Side-chain edits in a minibinder directed at a phospholipid-binding protein

The target was a phospholipid-binding protein of the PBP family, or possibly one domain of it.

Target sequence: MADFRLWSDDFPTNGFMSKAQEYHDKSFGGDGENISPALQWDAPPADTQSFALTVHDPDAPTGSGFWHWIVVNIPADARSLPRNAGKADGSLLPQGALQLRNDYGTVGFGGAAPPRGDRTHRYIFRLHALKVPHLPVNAETTNAVARFMTHLNEIDSATHTGLYELK

The site was a largely hydrophobic helical surface formed by target A144, V145, F148, M149 and L152, bordered by R147, H151, N153 and loop residues including P136 and E140 to T142. The binder was a helical protein of 89 residues.

Starting design: DIFDYDPSEFSEEDKRQLFEIGAEAFVEQQGEEALRALLRYVESHELTRESLEELAEEIGLPPNAKAVFFMYLIMGPEEFRRRLREYLR

In silico complex, binder last:
């Protein structure tokens, strides 16, 4: 039986992301393009009604790590997100999908900005297959609440991990 | 499992949003009168895992009964009652 898989052609799992995925705000130490990677997936659970996507750096020096991107209500028939789908205006997302605020406080994808000289950080892209067509969330929903609602409704998940560091 | 979440990870705003989502879902599934029945119960009883099962049999709690109990645990009895009263006004 095929397993639920998530991948990107932009970098291999456990491989380094490029400056395309680096955050663009120099006040956070970033000097990149802030472009979310292209993502593809296949073989979701048969009863999947929607997806949520999270991007989490568990290596960040905070209690819960750092949440770089949260997208909910991705349609059940979607199998990819294009490069730069994480634009704040959502114009490249499938109909119905909603982006929430990341831990930079911005809407959409906020790229990597690990502290200079720190160890390599992991950026875990997790696609959550959900048993409901919509989560009861909106643009003002906090990230903790959205992740909790995702957890309550999750059938399975698939991951793809990128690495990044600033020297 | 929802009980693996650390209650301290939820800010006051998180709790407010969770309560609103839960109450709206409860009313959509069971109606406002069922939510008022829940309020009457918690006004005079503590909600426990055992009493939640009894209450579910008596008034037909929604599929998210675990979520109701979780919210009760993270808010505590007095805050949960207060939010219910205000929602139902």
């Amino acid at each position: 039986m095929a397993d639920f898989r998530l991948w990107s052609d932009d970098f291999p799992t456990n491989g380094f992301m490029s400056k395309a995925q680096e955050y663009h705000d120099k006040s956070f130490g970033g000097d990149g393009e802030n472009i979310s990677p292209a993502l593809q997936w296949d073989a979701p659970p048969a009863d999947t009604q929607s997806f949520a996507l999270t991007v989490h750096d568990p290596d960040a020096p905070t209690g819960s790590g750092f949440w770089h991107w949260i997208v909910v209500n991705i349609p059940a028939d979607a199998r990819s997100l294009p490069r730069n789908a994480g634009k704040a205006d959502g114009s490249l997302l499938p109909q119905g999908a909603l982006q929430l605020r990341n831990d930079y406080g911005t809407v959409g994808f906020g790229g990597a900005a690990p502290p200079r000289g720190d160890r390599t950080h992991r950026y875990i892209f997790r696609l959550h297959a959900l048993k409901v067509p919509h989560l009861p969330v909106n643009a003002e929903t906090t990230n903790a609440v959205a992740r909790f609602m995702t957890h309550l409704n999750e059938i399975d998940s698939a991951t793809h991990t990128g690495l990044y560091e600033l020297k | 499992d929802i009980f693996d979440y650390d209650p301290s990870e939820f800010s006051e705003e998180d709790k407010r949003q969770l309560f609103e989502i839960g109450a709206e879902a409860f009313v959509e599934q069971q109606g406002e009168e069922a939510l008022r029945a829940l309020l009457r119960y918690v006004e005079s009883h503590e909600l426990t895992r055992e009493s939640l099962e009894e209450l579910a049999e008596e008034i037909g709690l929604p599929p998210n009964a675990k979520a109701v109990f979780f919210m009760y645990l993270i808010m505590g009895p007095e805050e949960f009652r207060r939010r219910l009263r205000e929602y139902l006004r």

All structures and binding outcomes described here came from computation, and none was measured. Each trial edited the reference, the best design up to that point. Residues numbered above 89 belong to the target, and the rest belong to the binder unless stated otherwise.

Trial 1 made D14G in the first helix, where the aspartate hydrogen-bonded to T142 and lay against V145. The edit was predicted to weaken binding greatly. Glycine only grazed those residues, so the lost hydrogen bond and glycine's poor helix propensity may both have contributed.

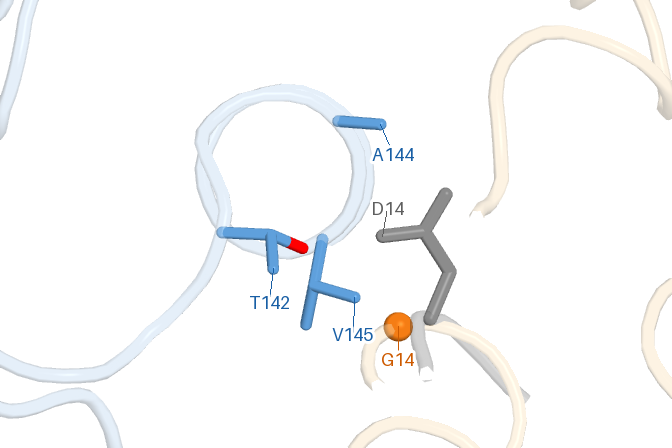
D14G beside target T142, A144 and V145, with the old side chain in gray, the new one in orange and target residues in blue. Throughout, dashed lines are the polar contacts of just the one model drawn; the text goes by what most predictions agree on, which may be fewer bonds.

Trial 2, F10W, enlarged a loop residue that rested on F148. The modelled interface deteriorated. Tryptophan reached A144 and V145 as well as F148, but D14 lost its packing against V145, suggesting that the larger ring gained surface at a neighbour's expense.

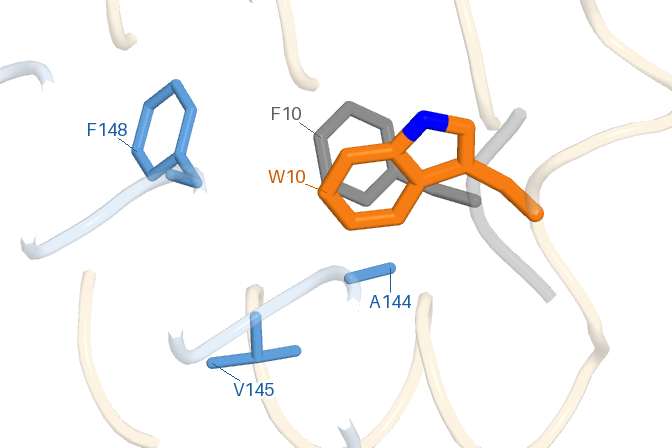
F10W with target A144, V145 and F148.

In trial 3, D14R put a long, positive side chain in place of the aspartate bonded to T142. The variant was predicted to bind far more weakly. It adopted a different pose, with arginine hydrogen-bonding to the H151 backbone and forming a salt bridge with E154. These contacts apparently could not replace the original arrangement.

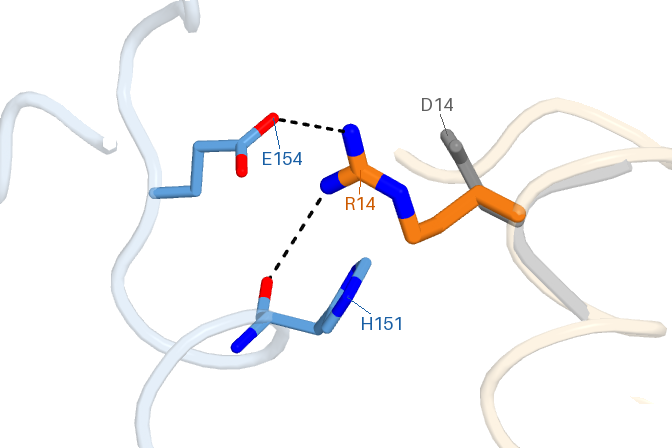
D14R with target H151 and E154, the old binder superimposed on the new pose.

Trial 4 combined F10Y, at the loop contact with F148, and E20R, at a first-helix position with no lasting target contact. The pair was predicted to destabilize the complex severely. Tyrosine lay against A144 instead, R20 found no partner, and the packing of I2 on L152 and D14 on V145 disappeared. The added hydroxyl may have shifted the loop, though the charge reversal could also have mattered.

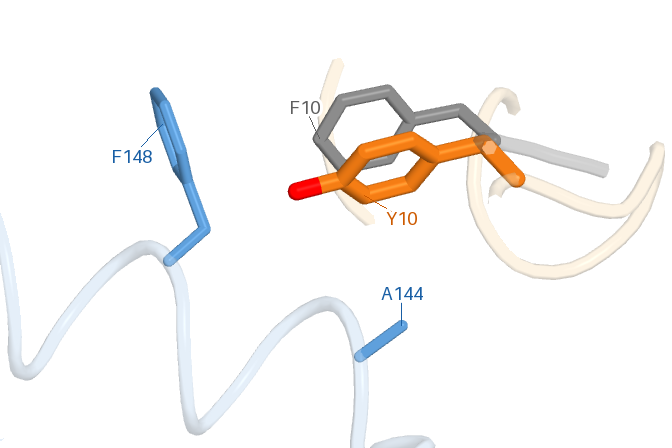
F10Y with target A144 and F148.

Trial 5 exchanged the aspartate beside T142 and V145 for lysine, D14K. Predicted binding weakened sharply, and the binder could not be placed reliably. Together with glycine and arginine, lysine suggested that this position favored a short hydrogen-bond acceptor.

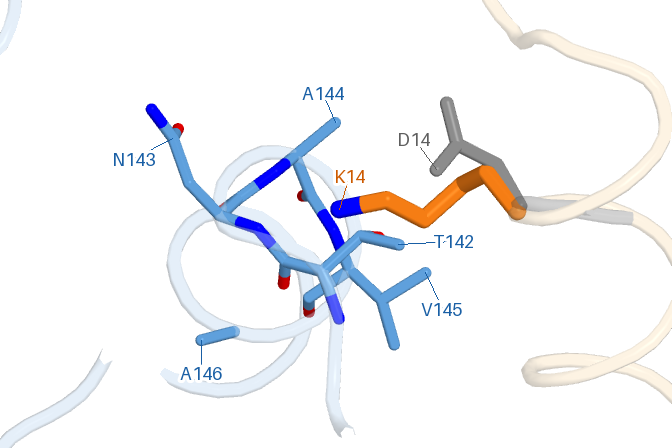
D14K laid onto the earlier design's pose, with target T142 to A146.

Trial 6 paired I2F with I21E. Near the amino terminus, I2 touched F148 and L152, while I21 in the first helix met P136 and M149. The modelled interface deteriorated greatly, leaving no dependable pose. A charge against nonpolar side chains would be costly, but the bulkier residue at position 2 might have shared the blame.

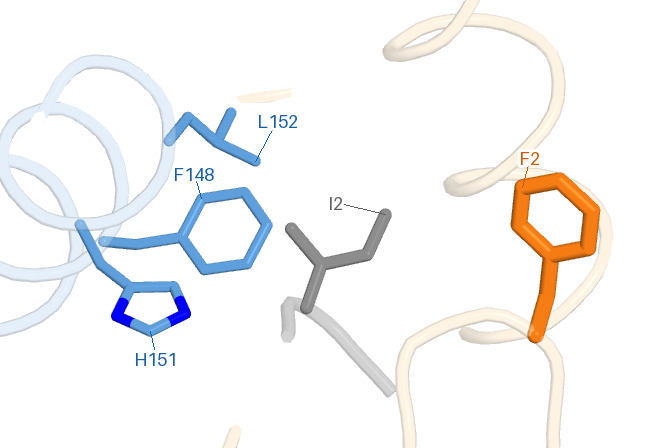
I2F laid onto the earlier design's pose, with target F148, H151 and L152.

Trial 7, I2V, removed one carbon from the side chain touching F148 and L152. This variant was predicted to bind more tightly and became the reference. Valine kept the same partners, so the contacts did not explain the gain.

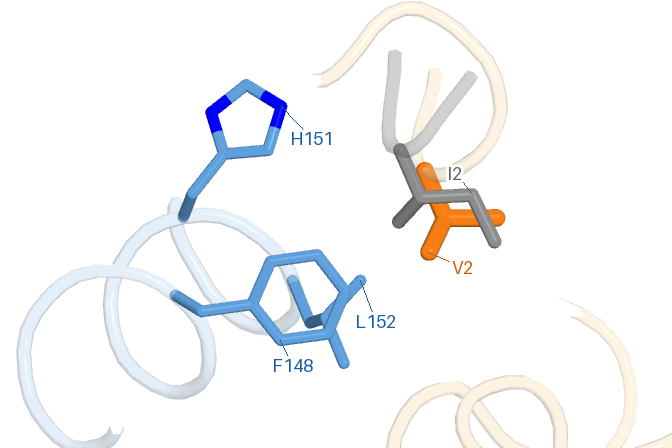
I2V with target F148, H151 and L152.

Trial 8 introduced D1Y and L18M. In the reference, D1 had no persistent contact, whereas L18 in the first helix sat against V145 and F148. The edits were predicted to weaken binding substantially. No reliable pose emerged, so the effect of the more flexible methionine could not be separated from that of the terminal tyrosine.

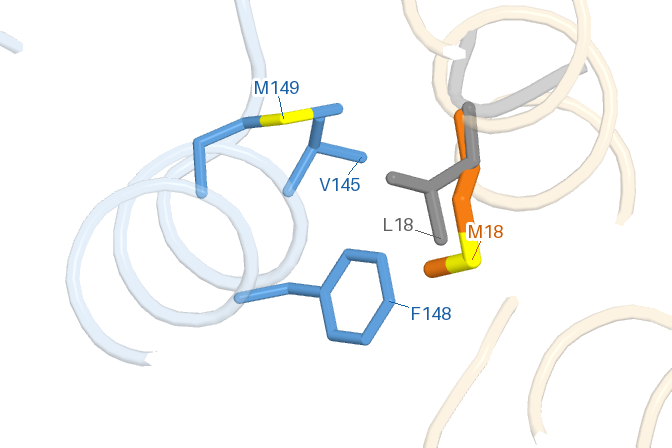
L18M with target V145, F148 and M149.

In trial 9, E9W replaced a loop glutamate that formed a salt bridge with R147. The edit was predicted to destabilize the complex. Tryptophan made no stable contact and V2 left F148, although P63 gained packing against K131 and N153. Losing the charge pair was a plausible cause.

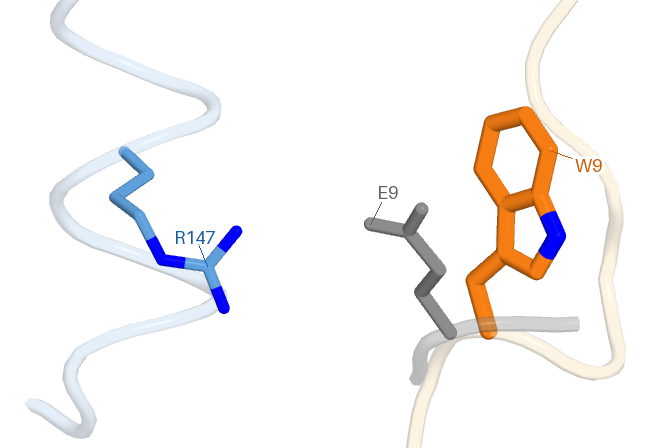
E9W with target R147.

Trial 10 made Y5L, where the loop tyrosine lay against F148 and H151, and L18F, where leucine met V145 and F148. The variant was predicted to bind much more weakly, and its placement was uncertain. Removing one ring or adding the other may have spoiled the fit around F148.

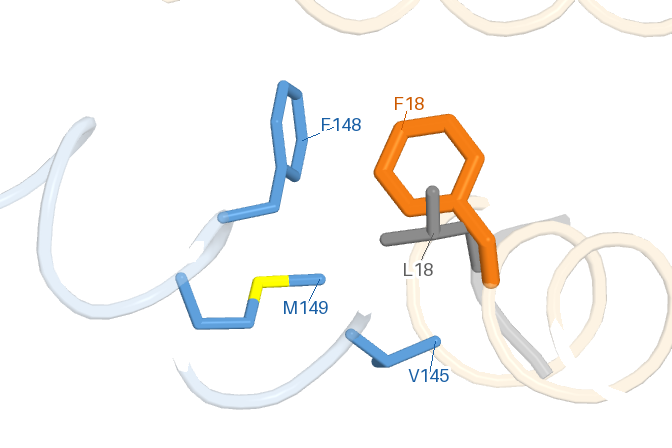
L18F with target V145, F148 and M149.

Trial 11 joined F10Y to F70H. F10 touched A144 and F148, and F70 reached F148 from the fourth helix. The modelled interface deteriorated. Histidine stayed on F148, but tyrosine again touched only A144. F3 took up F148 and H151 and E9 met target S64, while V2 lost F148 and L152 and D14 lost V145. The more polar rings may have suited this hydrophobic patch less well.

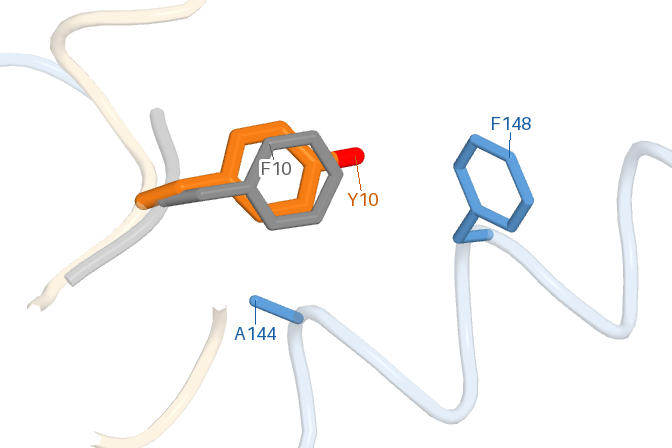
F10Y beside target A144 and F148.

Trial 12 made I59L in the third helix and P62K in the following loop, neither position being in steady contact with the target. The pair was predicted to strengthen binding, and both edits were carried forward. The new residues were equally unengaged and L18 lost its packing on V145, leaving the improvement unexplained by contacts.

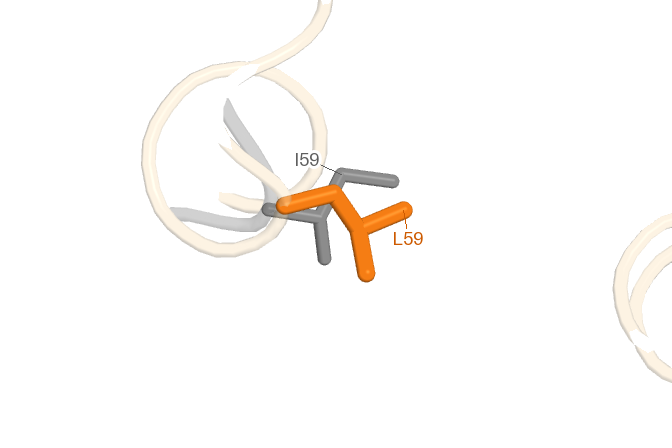
I59L, with no target residue near enough to be drawn.

Trial 13 shortened two glutamates through E9D and E13A. E9 now rested against target S64, and E13 in the first helix just brushed T142. Together the edits were predicted to destabilize the complex greatly. Neither replacement held a contact, although L18 regained V145. Aspartate may have been too short to reach the target loop, but its effect was not isolated.

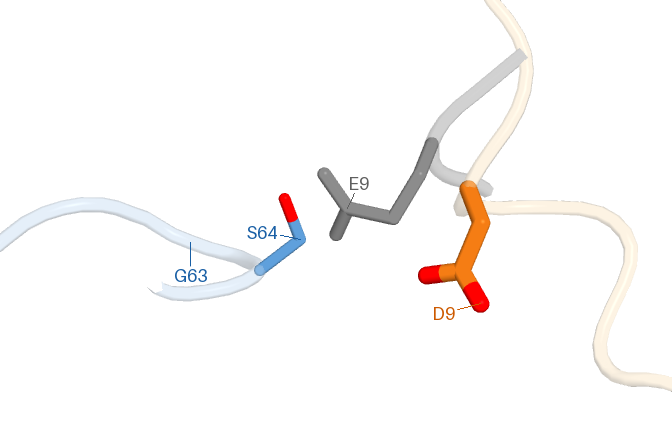
E9D with target G63 and S64.

Trial 14 combined F10D, at the contact with A144 and F148, and L18F, which also faced F148. Predicted binding was far weaker, with no trustworthy pose. A carboxylate would be a poor substitute for a ring on this surface, though the extra bulk at position 18 could also have contributed.

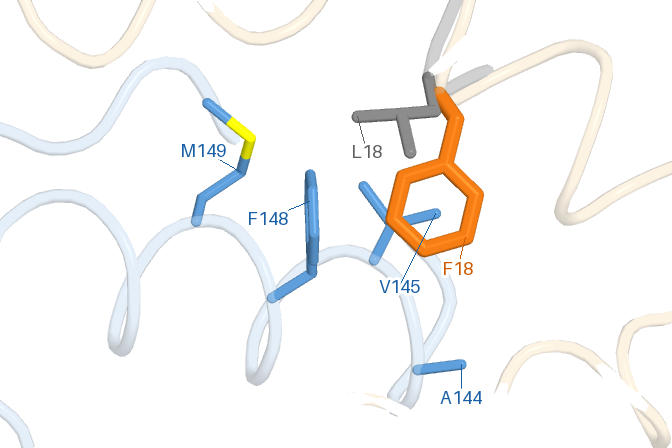
L18F with target A144, V145, F148 and M149.

Trial 15 introduced L18I and V68L. L18 touched F148, while V68 in the fourth helix had no regular target partner. The edits were predicted to stabilize the complex, and both entered the reference. Isoleucine met V145 as well as F148, Q17 gained V145, and A67 settled against F148. L68 made no steady contact, so a better fit at position 18 seemed likely, although an indirect effect of V68L remained possible.

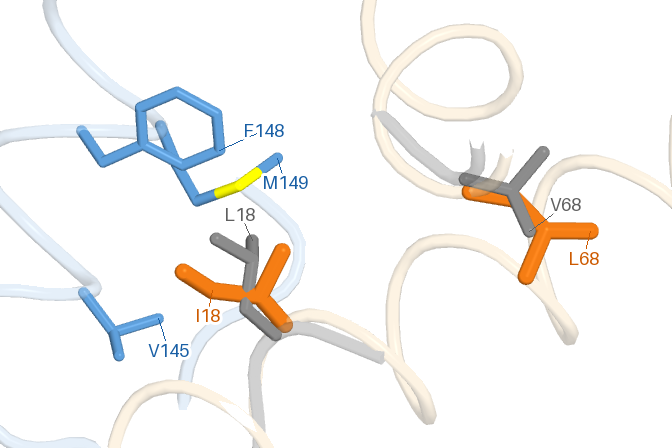
L18I and V68L with target V145, F148 and M149.

Trial 16 made V2L, where valine touched L152, and Y5F, where tyrosine lay against F148 and H151. The variant was predicted to bind more weakly. Phenylalanine kept the tyrosine's partners and leucine added F148, but A67 lost F148. Either competition for that ring or the missing hydroxyl might have been responsible.

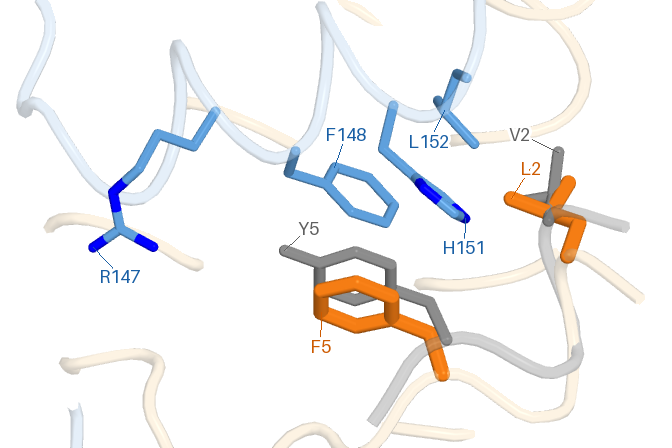
Y5F and V2L with target R147, F148, H151 and L152.

In trial 17, A67L enlarged the fourth-helix alanine that rested on F148. The modelled interface deteriorated severely. Leucine reached F148, M149 and L152, yet F10 lost A144 and binder N64 lost M149. The larger side chain probably wedged apart surfaces that had fitted closely around alanine.

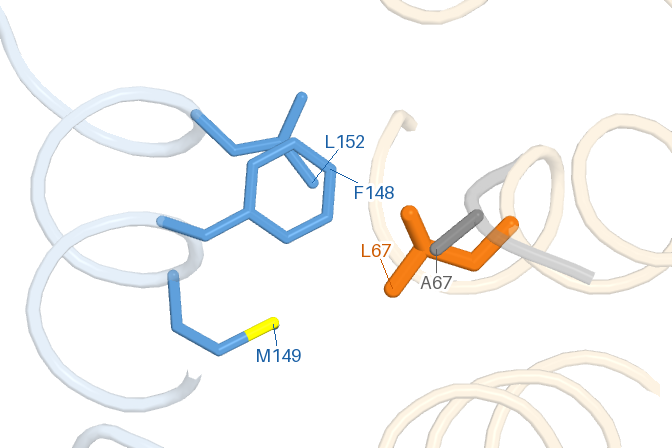
A67L with target F148, M149 and L152.

Trial 18 paired F10W with I18S. F10 lay against A144 and F148, and I18 against V145 and F148. Predicted binding was essentially unchanged, and the reference was retained. Tryptophan touched F148, while serine only skimmed V145 and F148. Since F10W alone had been unfavorable earlier, a smaller residue at position 18 may have helped accommodate it, though the contacts did not establish this.

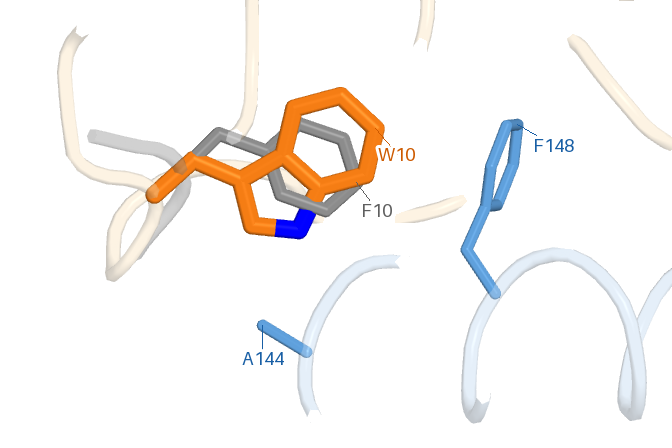
F10W with target A144 and F148.

The best design overall was that of trial 15, carrying I2V, L18I, I59L, P62K and V68L. It was predicted to bind far more tightly than the starting design, and its interface was modelled with confidence.

Final design: DVFDYDPSEFSEEDKRQIFEIGAEAFVEQQGEEALRALLRYVESHELTRESLEELAEELGLKPNAKALFFMYLIMGPEEFRRRLREYLR

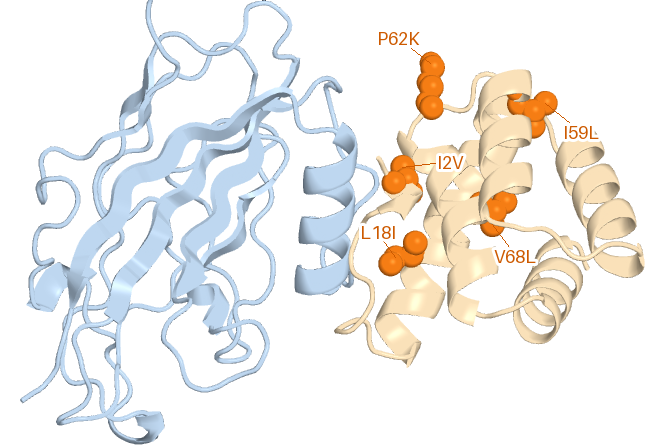
The whole final complex, with the target in pale blue, the binder in pale orange and side chains that differ from the start as orange spheres.

The predictions favored a binder that surrounded target F148 with closely fitting side chains: aromatic Y5, F10 and F70, branched I18 and small A67, with a compact V2 against nearby L152. Along the first helix, they favored a short acceptor, D14, at T142, accompanied by Q17 bonding to the target loop backbone and nonpolar I21 against P136 and M149. At the rim, a full-length glutamate at position 9 reached target S64, and binder N64 hydrogen-bonded to N153. Single edits supported the preferences at positions 2, 9, 10, 14 and 67, whereas the others rested on paired edits or modelled contacts alone.

The predictions disfavored glycine or a positive charge at position 14, tryptophan at position 9, added bulk at position 67 and, in most settings, replacement of F10. Larger side chains that touched more of this target often cost other residues their contacts, so the models favored a snug fit over added reach.